Designing a minibinder against an HD domain-containing protein

The target, an HD domain-containing protein from leotiomyceta: MAGRLSPGRAITLQHFPEWTYDPETLLLAALLHDIGTTDENQSSTRLSFEFKGGFISLDVLASLGADLPQREAVCETIIRHQDLGDTGSITTLTAVIHFATVLDNAGLYPELVHPETIKDVTKRYPRNGWTGCFAGVIRRECEGKPWANTTRIEGFAEMVEGNRAMQPFD

The starting binder: EDWDEALEELEEALPEFLEIIAEAAGDPDPEMIQRARFMAALAYAIVEAIKEFLGDDDPDDLIIDLALLMRLMRRPR

Structure prediction before any mutation:
């Protein structure tokens, strides 16, 4: 089996201790990542929903006493969580939430998680028709905010509706 | 095996955070709470996958080159 840093490519991973996150920060990012998709939050702003969600999270976490590095890490992650580009760099926190989000919403990178893990997670936490629900969120965003960042993903609602990886667990 | 223990720890931590967030931001929809649980659990599984792809057991402070990661993820395993 080929290794992750397989023989055709040698790299040195860069560690930046000042950007370290902890398990609490991961949980906060996961819990808050779609707060901008509620009907009220999505419709009450000219901001793209992920931007609004990030800014709401900054305010909520500040009111709860989270320090600036933590709440900025969560905000950055939420703002970028559905960017589909493959250039540039991101923190591990953002990568984790991004890939979880695009797997769940659009079925991208299904190889990241073993099928048995998907079955277990969806059995414990039913998706309750999420695929159709999120496609609606996307359509409302693009129709109501034609400048929104979501419009950069051509055919996104159809991509979500075509999610073969997760639809069996709706 | 470690997966079941991780999920149990997640469930122990989540209710406190969910209550605090609901109080600060207004009562969330019950479906939103369920989605939050799902995403937290899925995020745990994704962390393990990223560790495997990058060959780093403690990636908490990494800055990840997306082109590299996506090439690693596309290779057969």
């Amino acid at each position: 089996m080929a290794g992750r840093l397989s023989p055709g490519r040698a790299i040195t991973l860069q560690h930046f201790p000042e950007w370290t996150y902890d398990p609490e920060t991961l949980l906060l990012a996961a819990l808050l990542h779609d707060i901008g998709t509620t009907d009220e939050n999505q419709s009450s702003t000219r901001l793209s929903f992920e931007f609004k969600g990030g800014f709401i999270s900054l305010d909520v976490l500040a009111s709860l006493g989270a320090d600036l590095p933590q709440r900025e890490a969560v905000c950055e992650t939420i703002i970028r969580h559905q960017d589909l580009g493959d250039t540039g760099s991101i923190t591990t926190l953002t990568a984790v939430i991004h890939f979880a989000t695009v797997l769940d919403n659009a079925g991208l990178y299904p190889e990241l998680v073993h099928p048995e893990t998907i079955k277990d997670v969806t059995k414990r936490y039913p998706r309750n028709g999420w695929t159709g629900c999120f496609a609606g969120v996307i359509r409302r965003e693009c129709e109501g905010k034609p400048w929104a960042n979501t419009t950069r993903i051509e055919g996104f609602a159809e991509m979500v509706e075509g999610n073969r990886a997760m639809q069996p667990f709706d | 095996e470690d997966w079941d223990e991780a999920l149990e720890e997640l469930e122990e931590a989540l209710p406190e955070f969910l209550e605090i967030i609901a109080e600060a931001a207004g009562d969330p929809d019950p479906e939103m709470i369920q989605r939050a649980r799902f995403m937290a659990a899925l995020a745990y599984a994704i962390v393990e996958a990223i560790k495997e792809f990058l060959g780093d057991d403690d990636p908490d402070d990494l800055i990840i080159d997306l082109a590299l990661l996506m090439r690693l993820m596309r290779r057969p395993r």

The site combines a largely hydrophobic helical surface (target L27, L31, V96, F99 and A100), a polar region around D104 and R127, a short strand at S89 to T91, and the loop around H15. The binder has three helices, with a loop and a short strand between the second and third.

All structures here are predicted, and every binding outcome is computed from them rather than measured. Each mutant is compared with the parent sequence, the best design up to that point. Edits always refer to the binder.

1. Problem: What does M73V do in the binder's third helix? Solution: Predicted affinity holds about steady. Valine rests against target Y109 and L112 just as methionine does, so the longer side chain appears dispensable. The parent sequence keeps M73.

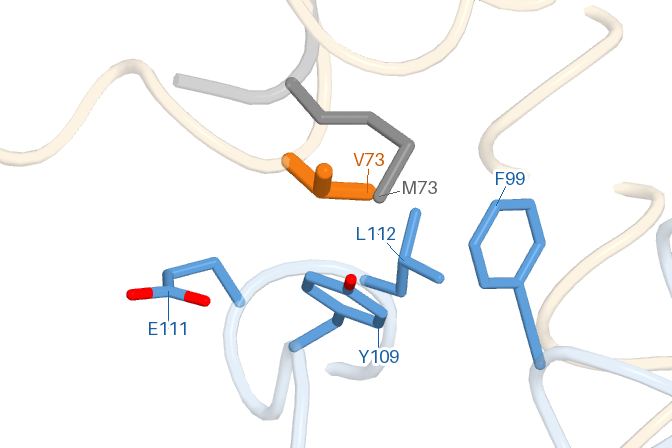
M73V near target F99, Y109, E111 and L112, with the old side chain gray, the new one orange and target residues blue. Throughout, dashed lines are the polar contacts of just the one model drawn; the text counts only contacts that most of the models share.

2. Problem: How does V47N, in the second helix, compare? Solution: The modelled interaction is essentially unchanged. Asparagine preserves valine's contact with target V96, reaches L26 and hydrogen-bonds to Y21. That bond may just repay the cost of putting an amide among hydrophobic groups. V47 stays.

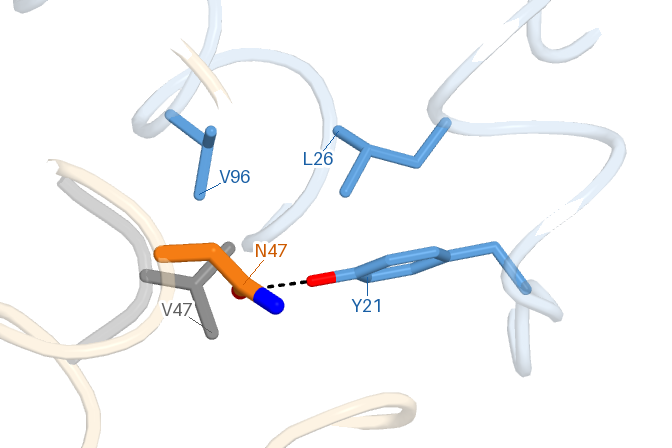
V47N with target Y21, L26 and V96.

3. Problem: What follows from L42P, midway along the second helix? Solution: Predicted affinity falls sharply. Leucine nestles against target A100 and L103, whereas proline only grazes A100 and V113. Binder F38 also loses target Y125 and R127. Proline lacks the backbone NH that a helix uses, so distortion probably compounds the lost packing.

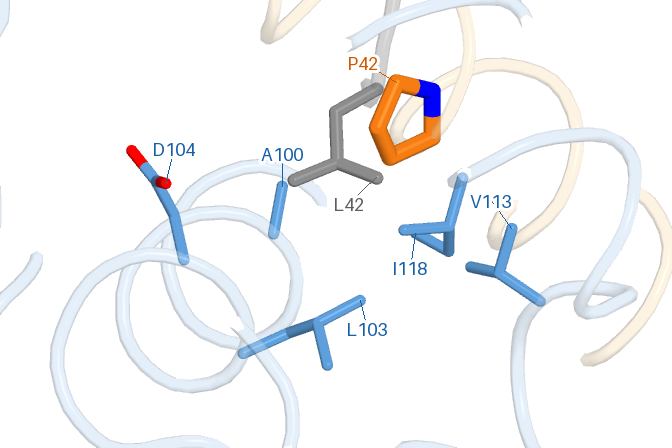
L42P with target A100, L103, D104, V113 and I118.

4. Problem: How does I64H fare in the binder's strand? Solution: It comes out behind in the prediction. Isoleucine lies against target T92, and its backbone hydrogen-bonds to that of I90. Histidine holds no consistent target contact, and the binder settles differently. A polar ring seems poorly suited to seating this strand.

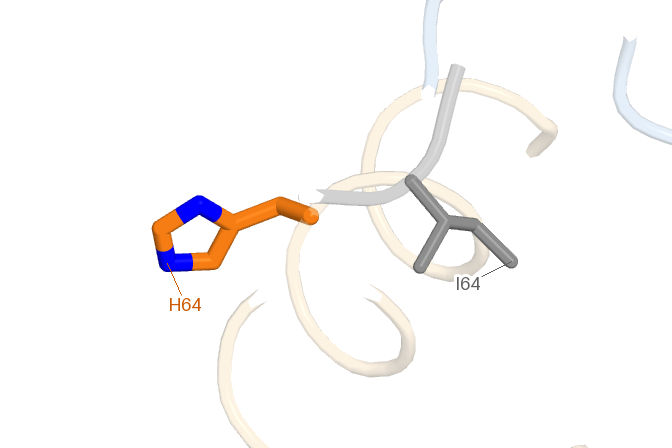
I64H, with the old binder overlaid on the new pose and no target residue near enough to draw.

5. Problem: What happens with R35I, in the second helix? Solution: Predicted binding barely moves. Arginine forms a salt bridge with target D104 but sits near the positive R127. Isoleucine gives up the bridge, touches R127 and retains contact with W130. Lost attraction and relieved repulsion may cancel, and R35 stays.

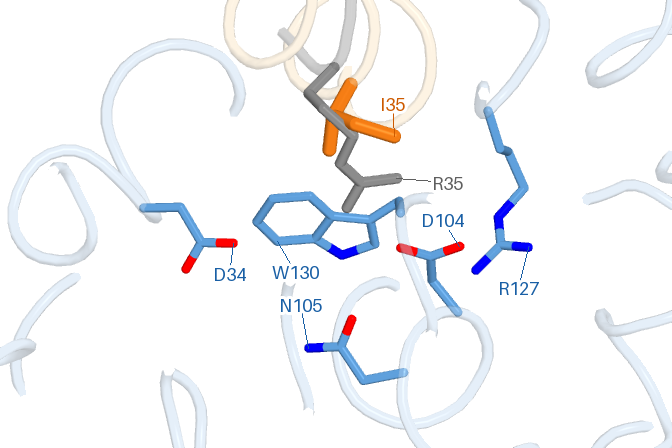
R35I with target D34, D104, N105, R127 and W130.

6. Problem: What does L54R do at the end of the second helix? Solution: The modelled interaction gets weaker. Leucine brushes target L13, while arginine finds no lasting partner. In the following loop, binder P59, D60 and D61 lose contacts with target T92, Y21 and H15, respectively. Leucine may help position that loop.

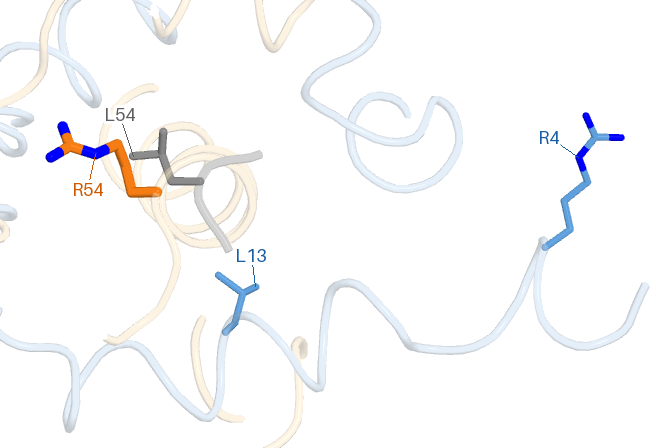
L54R with target R4 and L13.

7. Problem: What is the effect of A13M, in the first helix? Solution: Predicted affinity rises. Alanine scarcely reaches target L27, but methionine lies against both L27 and E24. Its long, flexible side chain probably fills space left open between the helices. A13M joins the parent sequence.

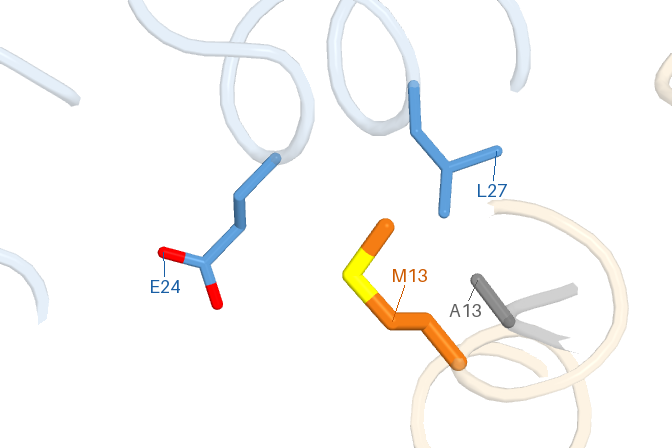
A13M with target E24 and L27.

8. Problem: How does I64V perform in the strand? Solution: It is predicted to weaken binding. Valine maintains both the backbone bond to target I90 and the contact with T92, although binder D56 loses its hydrogen bond to target H15. The local contacts do not explain the decline; isoleucine's extra carbon may simply give a snugger fit.

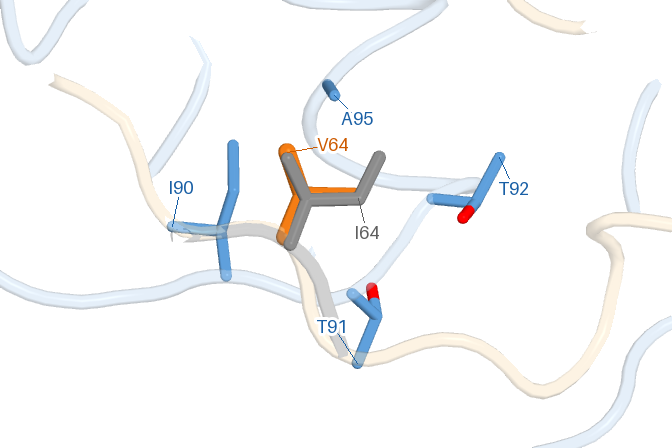
I64V with target I90, T91, T92 and A95.

9. Problem: What comes of L62G, just before the strand? Solution: This mutant falls behind in the prediction. Glycine still bonds to the backbone of target T92 but gives up leucine's contacts with L13 and H15. The binder repositions, and its D56 loses those same partners. Less hydrophobic surface and a floppier loop are plausible causes.

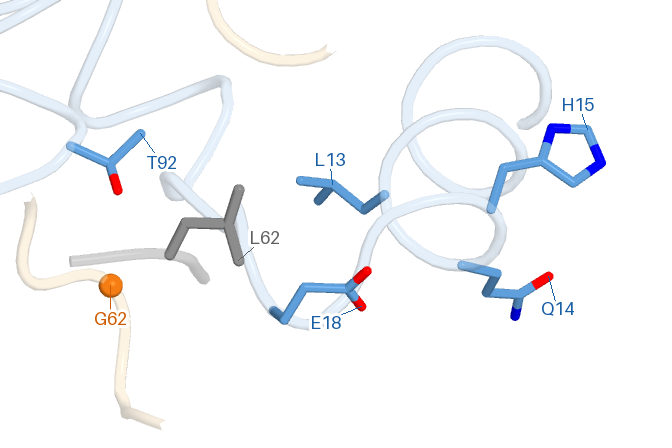
L62G with target L13, Q14, H15, E18 and T92.

10. Problem: What does I64S do in the strand? Solution: The modelled interaction gets much weaker. Serine sustains neither the bond to target I90 nor the contact with T92. The binder moves, and its A45 and F53 part from target V113 and L112. A small polar side chain apparently cannot anchor this segment.

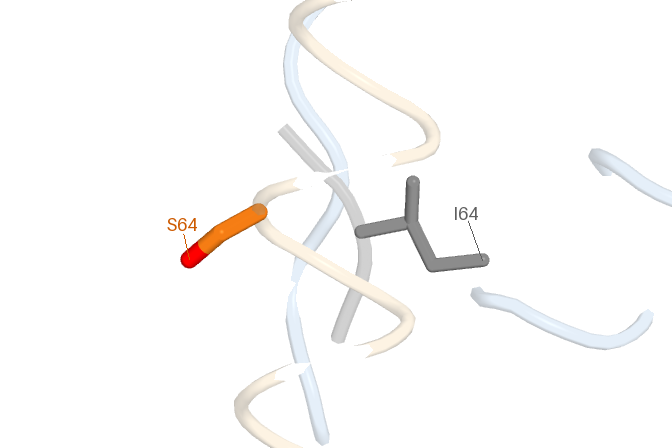
I64S, with the old binder superposed on the new pose and no target residue within drawing range.

11. Problem: What about I63Q, at the neighbouring strand position? Solution: Predicted affinity drops steeply. Isoleucine sits against target F16, whereas glutamine only skims S89 and I90. Binder D56 and D61 also lose their hydrogen bonds to target H15. Hydrophobic contact with the F16 ring likely helps hold this region together.

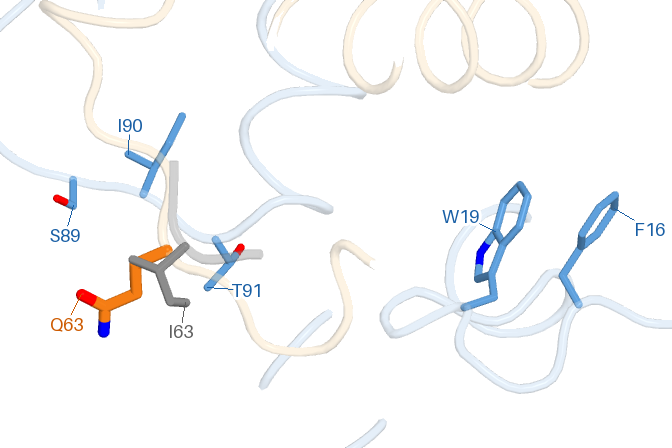
I63Q with target F16, W19, S89, I90 and T91.

12. Problem: How does F38R fare in the second helix? Solution: It is predicted to strengthen binding. Arginine retains phenylalanine's contacts with target D104, V121, Y125 and R127, losing T122. It adds a salt bridge to D104 and hydrogen bonds to the backbone of Y125 and P126. Binder R35 also gains polar links to target H33, D34 and N105. This network seems to outweigh the nearby positive charge of R127. F38R is carried forward with A13M.

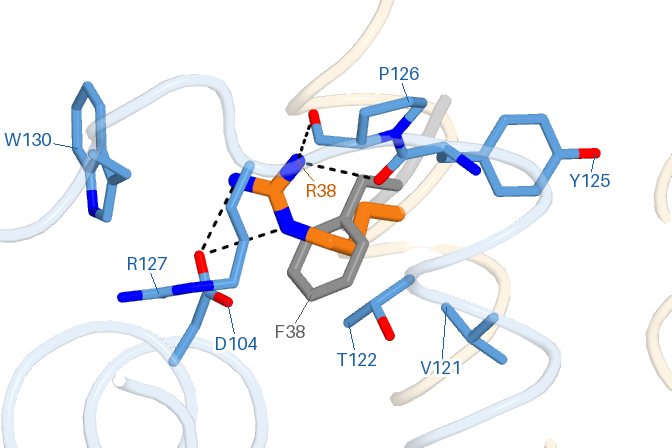
F38R with target D104, V121, T122, Y125, P126, R127 and W130.

13. Problem: What does L66R do at the start of the third helix? Solution: Predicted affinity falls. Arginine keeps leucine's contacts with target D86, T87, G88 and I90, and adds a salt bridge to D83 and hydrogen bonds to the backbone of D83 and G85. However, it approaches the positive R80, while binder A49 and F53 lose target L112. Repulsion and lost packing may cost more than the new bonds supply.

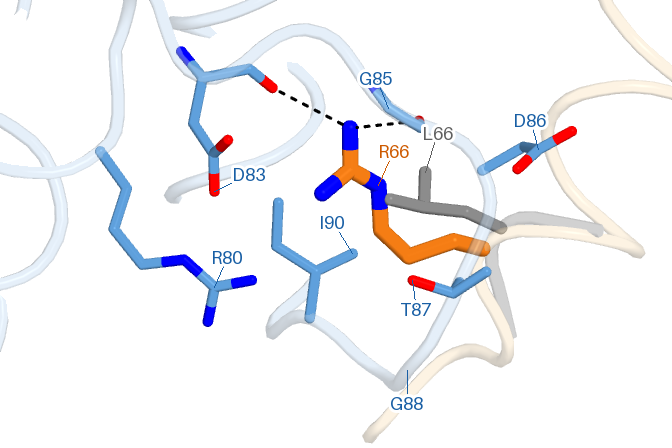
L66R with target R80, D83, G85, D86, T87, G88 and I90.

14. Problem: How does D60S compare, in the loop before the strand? Solution: It comes out behind in the prediction. Serine preserves aspartate's contact and backbone bond with target Y21, even adding a hydrogen bond to T20. These local contacts leave the result unexplained, though farther away binder I21 and I46 lose target L32 and V113.

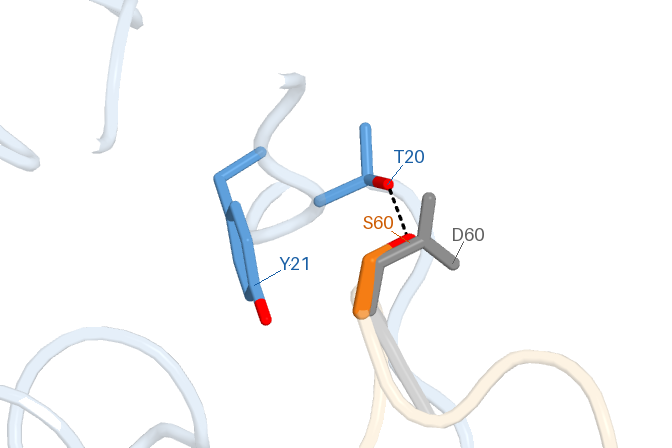
D60S with target T20 and Y21.

15. Problem: What is the result of I50V, in the second helix? Solution: The modelled interaction weakens. Isoleucine makes light contact with target A95 and V96, and valine only with V96. The contacts offer little explanation, but the shorter side chain may leave a small gap.

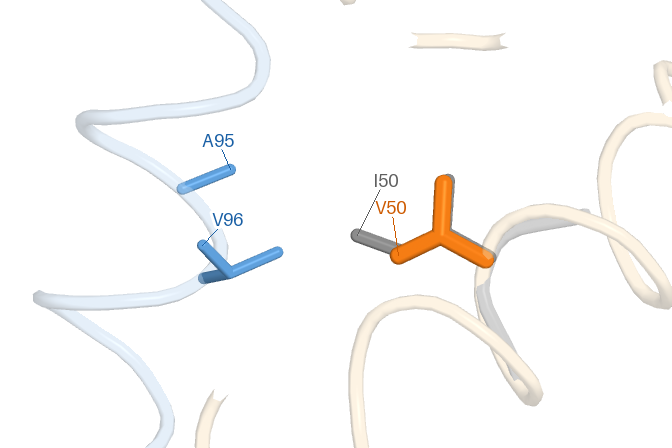
I50V with target A95 and V96.

16. Problem: What changes with M70I, in the third helix? Solution: The prediction is about level. Isoleucine keeps methionine's contacts with target D86 and Y109 but loses F99. Binder L66 now reaches F99, perhaps compensating. The parent sequence retains M70.

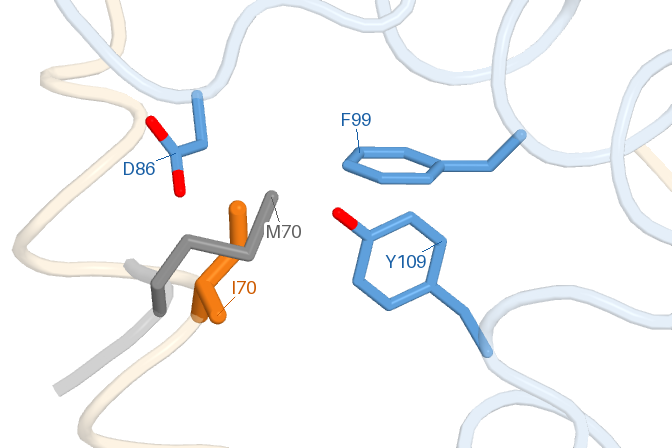
M70I with target D86, F99 and Y109.

17. Problem: How does I64T perform in the strand? Solution: It is predicted to weaken binding greatly. Threonine loses isoleucine's hold on target I90 and T92, and binder D56 loses its bond to target H15. Threonine branches like isoleucine and valine, so branching alone seems insufficient. Together, the edits here suggest that both size and hydrophobicity matter.

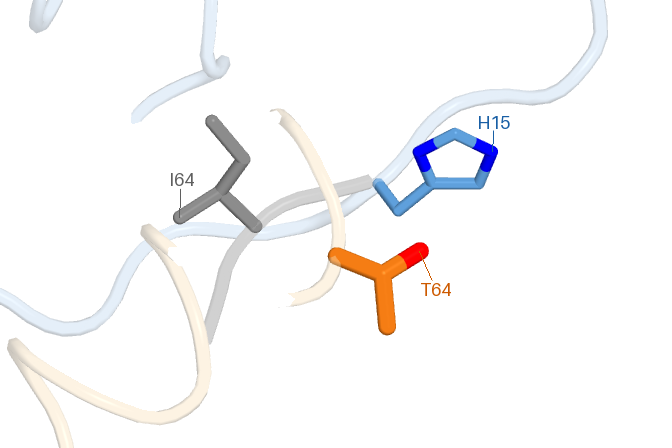
I64T and target H15, with the old binder overlaid on the new pose.

The best design overall is A13M+F38R, which comes out far ahead of the start in the prediction and has a confidently modelled interface.

Its sequence: EDWDEALEELEEMLPEFLEIIAEAAGDPDPEMIQRARRMAALAYAIVEAIKEFLGDDDPDDLIIDLALLMRLMRRPR

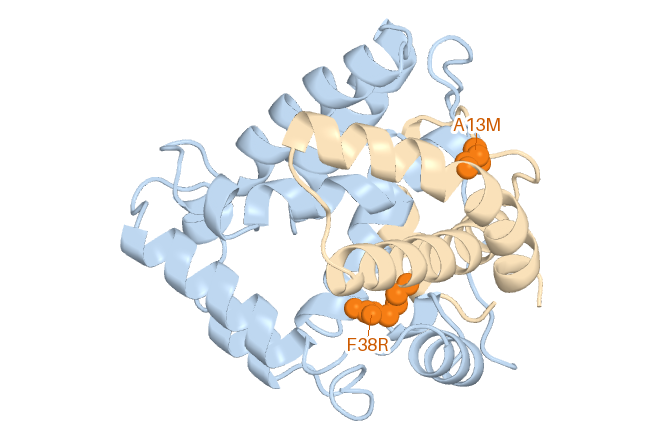
The whole final complex, with the target pale blue, the binder pale orange and the side chains changed by A13M+F38R as orange spheres.

What does this target want from a binder? The predictions favor hydrophobic anchors in and beside the binder's strand: L62 against target L13 and H15, I63 against target F16, and I64 against target T92, with its backbone paired to I90. They also favor an intact second helix with L42 against target A100, and keeping binder I50, L54, D60 and L66.

The predicted gains come from a longer hydrophobic side chain at binder position 13, beside target E24 and L27, and an arginine at position 38 that pairs with target D104 and nearby backbone groups. Binder positions 35, 47, 70 and 73 tolerate the replacements tried.

The predictions argue against proline at binder position 42, against shrinking the strand's anchors or making them polar, and against arginine at 54 or 66. A new hydrogen bond or salt bridge does not by itself guarantee higher predicted affinity, and seems most useful when the surrounding packing survives.